The binder covered a mostly helical face of a STAS domain-containing protein from Pseudoalteromonas, together with the loop at its edge. That surface mixed leucines and aromatic rings with charged and polar side chains. The binder was an antibody Fv.

Target sequence: MFAAHGKWQINIAPPVIFVNLIGAFNREGVRAFEQQAVTEVSSFPAGSLQRVVINLAQCELATSDSMEALQNYFSAVASRGYQEIDFIGVNALSRQLLTRLWQDQPVKVLFYLDADAYLIQHPHYRDAAPWLRVSTNQ

Starting design: VH: EVQLQQSGTVLARPGTSVKMSCKASGYTFTSHAIHWVKQRPGQGLEWIGSIIPGNGKTNYKQKFKGKAKLTAVTSASTAYMEVNSLTNEDSAVYYCTRAAFGIGLDYWGQGTLVTVSA VL: DIQMTQTTSSLSASLGDRVTIGCRASQDVLGFLNWYQQKPDGAVRLLIYYASKLHSGVPSRFSGSGSGTHFSLTISNLEQEDIGTYFCHQWLHNPHTFGSGTKLEIK

The two are predicted to dock like this:
């Protein structure tokens, strides 16, 4: 049994769940993240959450068993009946894999280059999570 | 347990249509796509297409667009496939099968035999 | 379309043997590769998914290996109930495609 590696931020602004995964995850880290995500979601009324936004820009899956654990988390997300899943910061290969994994699900899947791209389409969520805030240089 | 029960054998005349059913049980019907697969006698498996009952979205292999029509009735937990303009080439066993996230096609119906004869 | 090739169309082996069935994809399928058994009565069941993962209820004498474009299904300690035809299947790209099958017979 290994110590959990990886960090995460979970922010819920109904109807949206904002998830940021940060650093190198092992299996135990993904499981710890999932346990906390389940706990936080369970405090909201059934049907009050409809969209999940998952930032993977800073996420590294260090082992094959951490990939498997993340796929188990995604399977659980797929079973919750969300209307939309938004992925932020995935490369072309990850986008292809995620598109295929979600192809048979009755949920809309969208991809955004980064948090800036997301907020251009959804400016009202700027303050929903700390990691969505962008530097304004002017 | 997951089960897909398909409708019985069909004897059909050329030029007509056949509509076959796939009744699902043991899981939430709207949360899993149903795929359809054709097998001609003594041949391999050929994917026809899929339907997501939860939103009605379909995908078809190109050669089956306009030839096969996939539908679902969620209140009956039943998917349907209609094959039109039947010819001898449509004589086959047709399987329905369920898709599961991260697994692919995990449970299969018993198949429906369609025989097209003059 | 991704072509799936199973060069061995039939295989004859004895009870207790270890058999290996090969499958080659015309391009990388990124692990989206499954193995199915079709019994003589036509019943189809999933054995192995995502190249190497054993599906629930499948005996552990079945195993899958490979990556990229080359994959294998291995049956250790062959049993009478293992008679049937084995198909590989890619589900990375539409249309889904299957290998032509390998028929397994017991001597």
């Amino acid at each position: 049994m290994f110590a959990a590696h990886g960090k995460w931020q979970i922010n819920i602004a109904p109807p949206v769940i904002f998830v940021n995964l940060i650093g190198a995850f092992n299996r135990e880290g993904v499981r710890a993240f999932e346990q906390q995500a389940v706990t936080e979601v369970s405090s909201f009324p059934a049907g009050s959450l409809q969209r999940v936004v998952i930032n993977l820009a800073q996420c590294e899956l260090a082992t094959s068993d951490s990939m498997e654990a993340l796929q188990n988390y995604f399977s659980a997300v797929a079973s919750r009946g969300y209307q939309e899943i938004d992925f932020i910061g995935v490369n072309a290969l990850s986008r292809q894999l995620l598109t295929r994994l979600w192809q048979d699900q009755p949920v809309k899947v969208l991809f955004y280059l980064d948090a800036d791209a997301y907020l251009i389409q959804h400016p009202h969520y700027r303050d929903a999570a700390p990691w969505l805030r962008v530097s304004t240089n002017q | 347990e997951v089960q897909l029960q398909q409708s019985g054998t069909v004897l059909a005349r050329p030029g007509t249509s056949v509509k076959m059913s796939c009744k699902a049980s043991g899981y939430t019907f709207t949360s899993h796509a149903i795929h359809w697969v054709k097998q001609r006698p003594g041949q391999g498996l050929e994917w026809i297409g899929s339907i997501i009952p939860g939103n009605g979205k379909t995908n078809y292999k190109q050669k089956f667009k306009g030839k096969a029509k996939l539908t679902a009735v969620t209140s009956a937990s039943t998917a349907y496939m209609e094959v039109n303009s039947l010819t001898n080439e449509d004589s086959a066993v047709y399987y329905c099968t369920r898709a599961a996230f991260g697994i692919g096609l995990d449970y299969w119906g018993q198949g429906t035999l369609v025989t097209v004869s003059a | 379309d991704i072509q799936m090739t199973q060069t061995t169309s039939s295989l004859s082996a004895s009870l207790g043997d270890r058999v290996t069935i090969g499958c080659r994809a015309s391009q990388d399928v990124l692990g989206f590769l499954n193995w199915y058994q079709q019994k003589p009565d036509g019943a189809v069941r999933l054995l192995i998914y995502y190249a190497s993962k054993l599906h629930s209820g499948v005996p552990s004498r079945f195993s899958g290996s490979g990556s990229g474009t080359h994959f294998s299904l291995t049956i250790s300690n062959l049993e009478q109930e293992d008679i049937g035809t084995y198909f590989c299947h890619q589900w990375l790209h539409n249309p889904h495609t299957f290998g032509s099958g390998t028929k397994l017979e017991i001597k």

All structures and binding changes here were computed predictions, not experimental observations. H: and L: mark the binder's heavy and light chains, each numbered sequentially rather than by an antibody scheme. Residues without a prefix belong to the target.

At the start, the heavy chain surrounded the D104–P106 loop and set H:F101 against the neighbouring helices. The light chain covered L93, L97 and R100, and L:K53 formed a salt bridge with E68.

## Variant 1

The mutations were H:T30S, H:F101A and L:L30V. H:T30 had only grazed P106. H:F101, in CDR-H3, had rested against F74, S75, A78, L101, W102 and Q105, while L:L30, in CDR-L1, had lain on L93 and L97.

With these mutations, the predicted association with the target deteriorated, and the starting design remained the current lead. H:S30 still grazed P106, but H:A101 kept only Q105 and L:V30 scarcely reached L97. A new backbone hydrogen bond joined H:A33 to D104, and the E68 salt bridge was lost. The shorter side chains probably left too much hydrophobic surface uncovered.

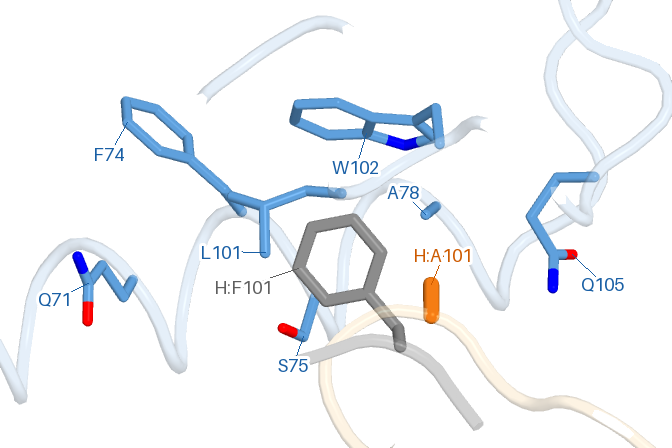
H:F101A beside F74, S75, A78, L101, W102 and Q105, with the old side chain gray, the new one orange and target residues blue. Throughout, dashed lines are the polar contacts of just the one model drawn; the text follows the consensus of the predictions, so the two can differ.

## Variant 2

This variant combined H:G102F, L:L30Y and L:L92F. H:G102, in CDR-H3, had made marginal contact with L101. L:L30 had covered L93 and L97, and L:L92, in CDR-L3, had hydrogen-bonded to R100 through its backbone.

Swapped into the current lead, the set boosted predicted binding, and all three mutations were carried forward. H:F102 settled against Q71 and L101, and L:Y30 kept L93. L:F92 retained the backbone bond while adding Q96 and L97. The rings probably buried more of the exposed helical surface, although their individual contributions could not be separated.

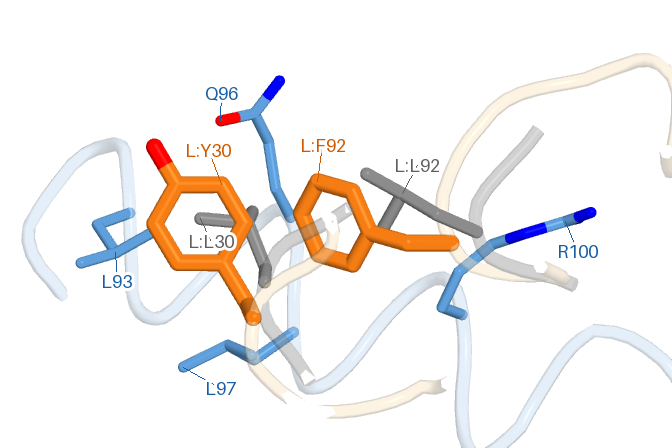
L:L92F and L:L30Y alongside L93, Q96, L97 and R100.

## Variant 3

Next came L:F32L, L:F92G and L:N94S. L:F32, in CDR-L1, had contacted L97, R100 and L101. L:F92 had covered Q96 and L97, and both its backbone and L:N94 had hydrogen-bonded to R100.

With all three made, binding was expected to be much poorer, so variant 2 stayed. The pose shifted. L:L32 kept the old ring's partners and L:W91 gained L101, but L:G92 and L:S94 merely brushed R100. Glycine offers no side chain for packing and loosens the backbone, which may have weakened the hold of CDR-L3.

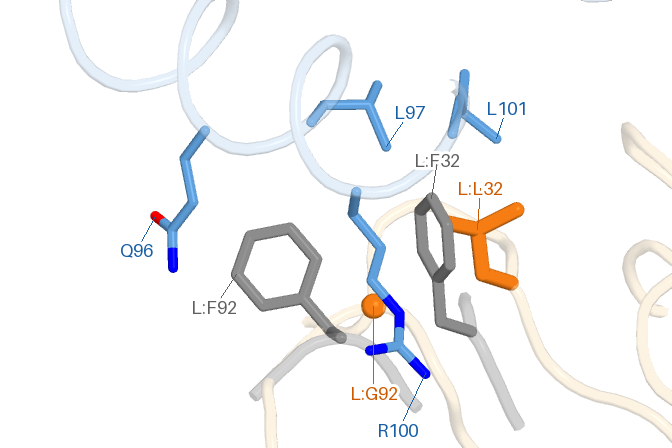
L:F32L and L:F92G near Q96, L97, R100 and L101.

## Variant 4

H:F102I replaced the ring lying on Q71 and L101. L:F92S replaced the ring on Q96 and L97, and L:N94D changed a hydrogen-bond partner of R100.

The combination was predicted to be strongly affinity-reducing and was dropped. No reliable pose emerged, leaving no new contacts to read. Aspartate could in principle pair with R100, but any such benefit apparently did not offset the other changes.

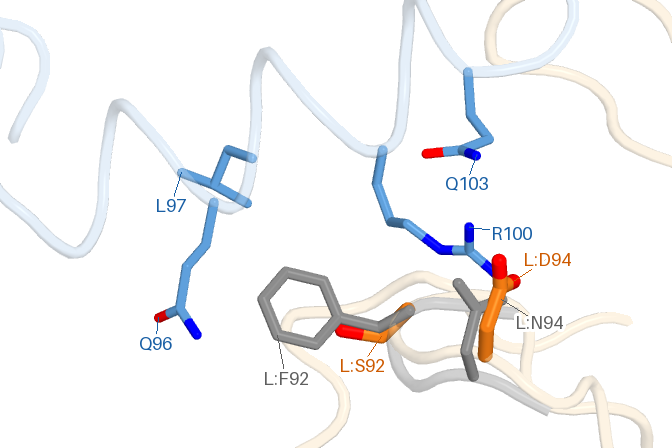
L:F92S and L:N94D laid onto the earlier design's pose, near Q96, L97, R100 and Q103.

## Variant 5

The mutations were H:F102D, L:Y30E and L:N94T. The original residues had contacted Q71 and L101, L93, and R100, respectively.

Once they were introduced, the modelled interaction weakened sharply, and the lead was unchanged. The binder could not be placed with confidence. Carboxylates are costly to strip of water, so they plausibly suited the leucine surfaces poorly.

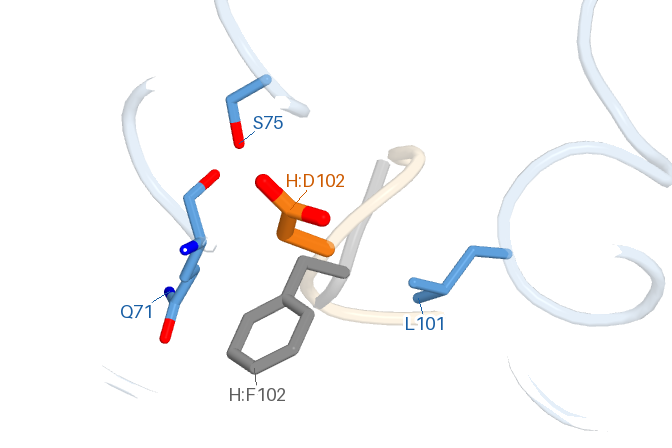
H:F102D overlaid on the earlier design's pose, beside Q71, S75 and L101.

## Variant 6

This variant carried H:K57R, L:F32L and L:F92R. H:K57, in CDR-H2, had no consistent target contact. L:F32 and L:F92 together had covered Q96, L97, R100 and L101.

With this set, the predicted association deteriorated severely, and variant 2 was retained. The pose was uncertain. Arginine at L:92 would have brought positive charge close to both R100 and the nonpolar L97, a possible but unisolated cause.

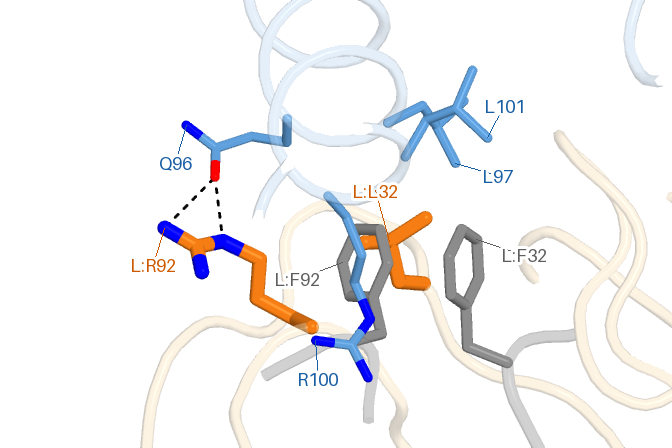
L:F92R and L:F32L shown with Q96, L97, R100 and L101.

## Variant 7

H:I52W altered a CDR-H2 residue resting on D104 and P106. H:F101L changed the ring nestled by F74, L101 and W102, and L:N94Y changed a residue bonded to R100.

Placed in the current lead, these mutations greatly impaired predicted binding and were not kept. No dependable complex was obtained. The larger residues may have crowded the loop and R100, while leucine may have filled the H:101 site less fully.

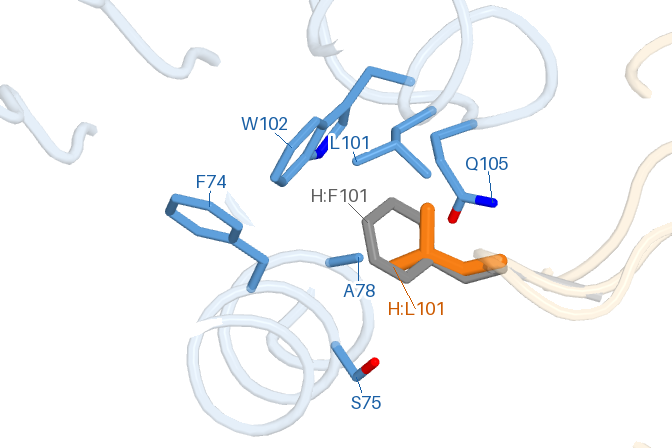
H:F101L laid onto the earlier design's pose, among F74, S75, A78, L101, W102 and Q105.

## Variant 8

H:F102N came with L:Y30L and L:F32Y. H:F102 had touched Q71 and L101, L:Y30 had touched L93, and L:F32 had touched L97, R100 and L101.

Binding was expected to be far poorer after these changes, so the lead stood. There was no trustworthy pose. Leucine at L:30 had been accommodated in the starting design, so suspicion fell more on the new amide and hydroxyl, both potentially near L101.

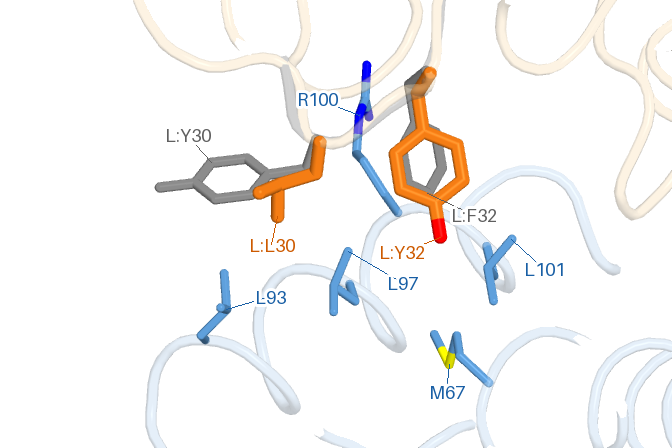
L:F32Y and L:Y30L superposed on the earlier design's pose, with M67, L93, L97, R100 and L101.

## Variant 9

The mutations were H:S50Y, H:F102Q and L:F92L. H:S50, in CDR-H2, had just reached D104. H:F102 had lain on Q71 and L101, and L:F92 on Q96 and L97, with its backbone bonded to R100.

The set was classed as markedly affinity-reducing in the prediction and was discarded. Its placement was unresolved. L:F92L restored a starting residue, making crowding of D104 by tyrosine or a polar group against L101 more plausible explanations.

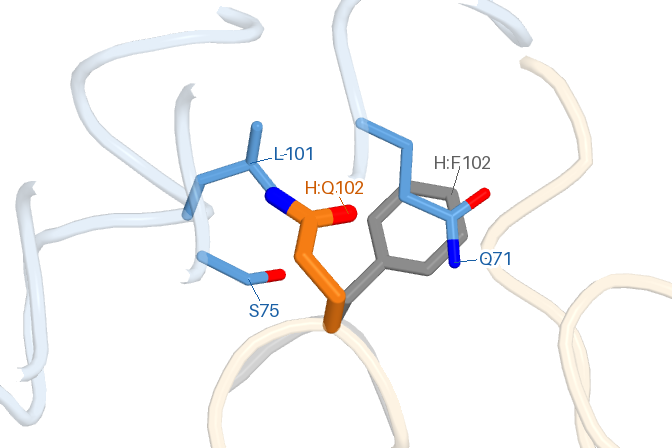
H:F102Q overlaid on the earlier design's pose, next to Q71, S75 and L101.

## Variant 10

This variant combined H:H35N, H:N55M and H:F101I. H:H35, in CDR-H1, had pressed against D104 and hydrogen-bonded to it. H:N55 had skimmed P106, and H:F101 had reached across from F74 and A78 to W102.

Once these were in place, the computed interaction weakened, and variant 2 remained the lead. H:M55 gained packing on P106, as did H:F102 on M67. However, H:N35 lost the hydrogen bond, and H:I101 kept S75, L101, W102 and Q105 but missed F74 and A78. The gains apparently could not repay a looser grip on D104 and a less completely filled H:101 site.

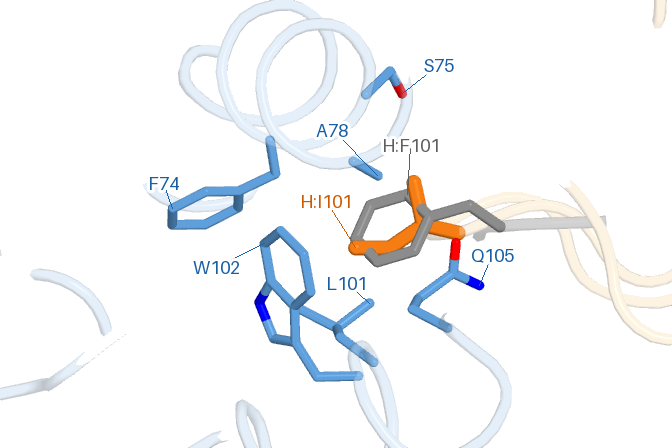
H:F101I among F74, S75, A78, L101, W102 and Q105.

## Variant 11

H:K57N changed a residue without lasting target contact. H:F102Y added a hydroxyl to the ring on Q71 and L101, and L:K53Y replaced the CDR-L2 partner of E68.

With these mutations, the modelled association deteriorated greatly, and none was adopted. No credible pose was found. Tyrosine could not preserve the salt bridge, and the H:102 hydroxyl may have fitted poorly, but neither effect was isolated.

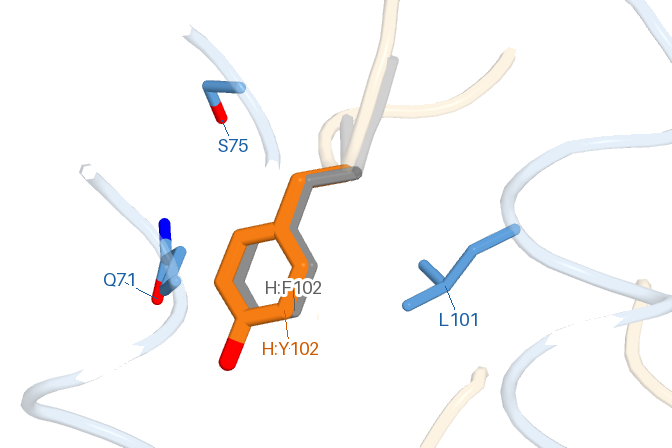
H:F102Y laid onto the earlier design's pose, beside Q71, S75 and L101.

## Variant 12

The mutations were L:F32L, L:L33F and L:H96K. L:F32 had contacted L97, R100 and L101, L:L33 had no regular target contact, and L:H96, in CDR-L3, had hydrogen-bonded to R100.

Swapped into the current lead, the trio improved predicted binding, and this variant became the new lead. L:L32 packed only on R100, L:F33 made no steady contact, and L:K96 grazed Q103. L:W91 gained L101, while the hydrogen bonds from L:94 and L:96 to R100 disappeared.

These contacts did not readily explain the gain, though repacking of the light-chain loops was possible. L:F32L had also appeared in variants 3 and 6, so its presence alone did not decide the outcome.

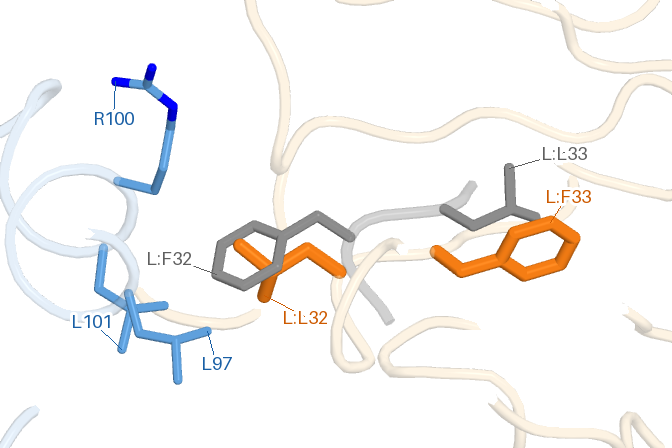
L:F32L and L:L33F near L97, R100 and L101.

## Variant 13

This variant carried L:L32Q, L:Y50H and L:K53Q. L:L32 had rested on R100. In CDR-L2, L:Y50 and L:K53 had both lain against E68, the lysine forming the salt bridge.

With the three made, binding was expected to be much poorer, and variant 12 stayed. L:Q32 only brushed R100 and L101, neither CDR-L2 replacement held the target, and H:H35 lost its packing on D104. L:Y30 gained L97, L:F92 packed on R100, and L:K96 hydrogen-bonded to Q103. Releasing E68 and loosening L:32 probably outweighed those additions.

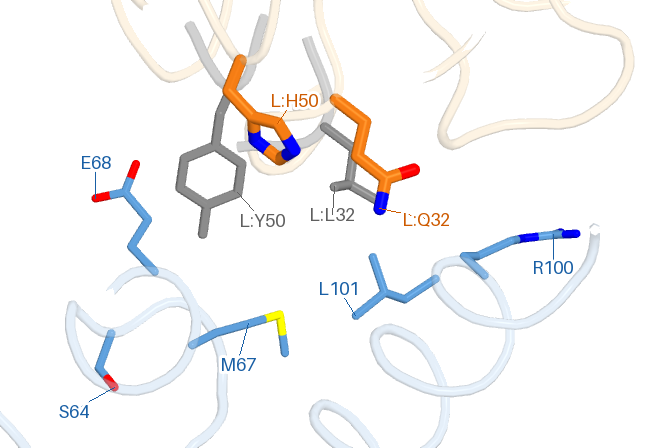
L:L32Q and L:Y50H shown with S64, M67, E68, R100 and L101.

## Variant 14

L:Y30L, L:W91Y and L:F92L changed the rings covering L93, L101, and Q96 with L97, respectively. L:F92 had also bonded to R100 through its backbone.

The prediction marked this set as strongly affinity-reducing, and it was not kept. L:L30 contacted L93 and Q96, L:Y91 traded L101 for a backbone hydrogen bond to Q103, and L:L92 packed on R100 without its former bond. L:L32 moved from R100 to L101, H:F102 gained M67, and H:H35 lost packing on D104. Both leucines were starting residues, so the tryptophan replacement was a reasonable suspect, though it was never tested alone.

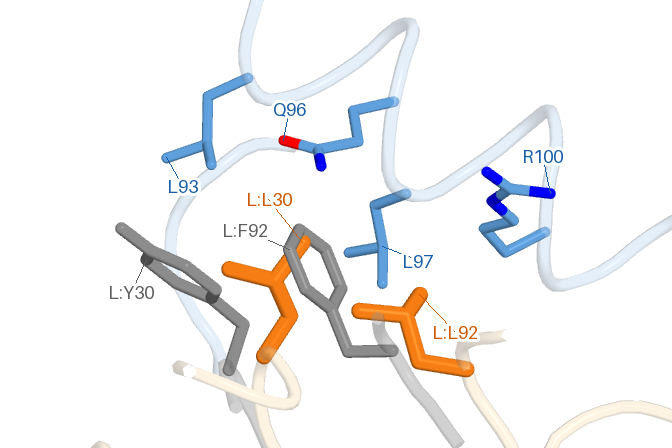
L:F92L and L:Y30L alongside L93, Q96, L97 and R100.

## Final design and the target's preferences

Variant 12 was the best design overall, with a confidently modelled interface and better predicted binding than the start. It carried H:G102F, L:L30Y, L:F32L, L:L33F, L:L92F and L:H96K.

Final design: VH: EVQLQQSGTVLARPGTSVKMSCKASGYTFTSHAIHWVKQRPGQGLEWIGSIIPGNGKTNYKQKFKGKAKLTAVTSASTAYMEVNSLTNEDSAVYYCTRAAFFIGLDYWGQGTLVTVSA VL: DIQMTQTTSSLSASLGDRVTIGCRASQDVYGLFNWYQQKPDGAVRLLIYYASKLHSGVPSRFSGSGSGTHFSLTISNLEQEDIGTYFCHQWFHNPKTFGSGTKLEIK

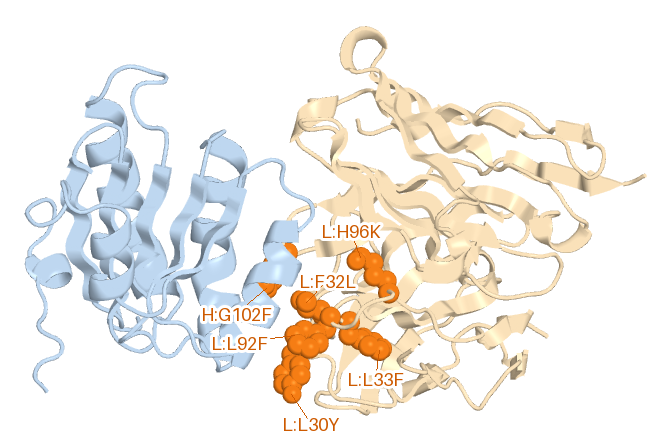
The whole final complex, with the target pale blue, the binder pale orange and side chains differing from the start shown as orange spheres.

Because mutations always came in groups, the preferences at single positions remained inferences. The predictions favored aromatic cover of the helices: phenylalanine at H:101 against F74, A78 and W102, phenylalanine at H:102 against Q71 and L101, and L:Y30, L:W91 and L:F92 along L93, L101 and L97. A nonpolar residue at L:32 suited the R100 region.

The favored polar anchors were H:H35 to D104, flanked by H:A33, H:I52 and H:A99; L:K53 to E68, beside L:Y50; and the L:92 backbone to R100. The hydrogen bonds from L:94 and L:96 to R100 were dispensable in the final combination.

The predictions argued against shrinking H:101 or L:92, placing charged or polar groups against the target's leucines, adding bulky rings beside D104, and giving up the E68 salt bridge.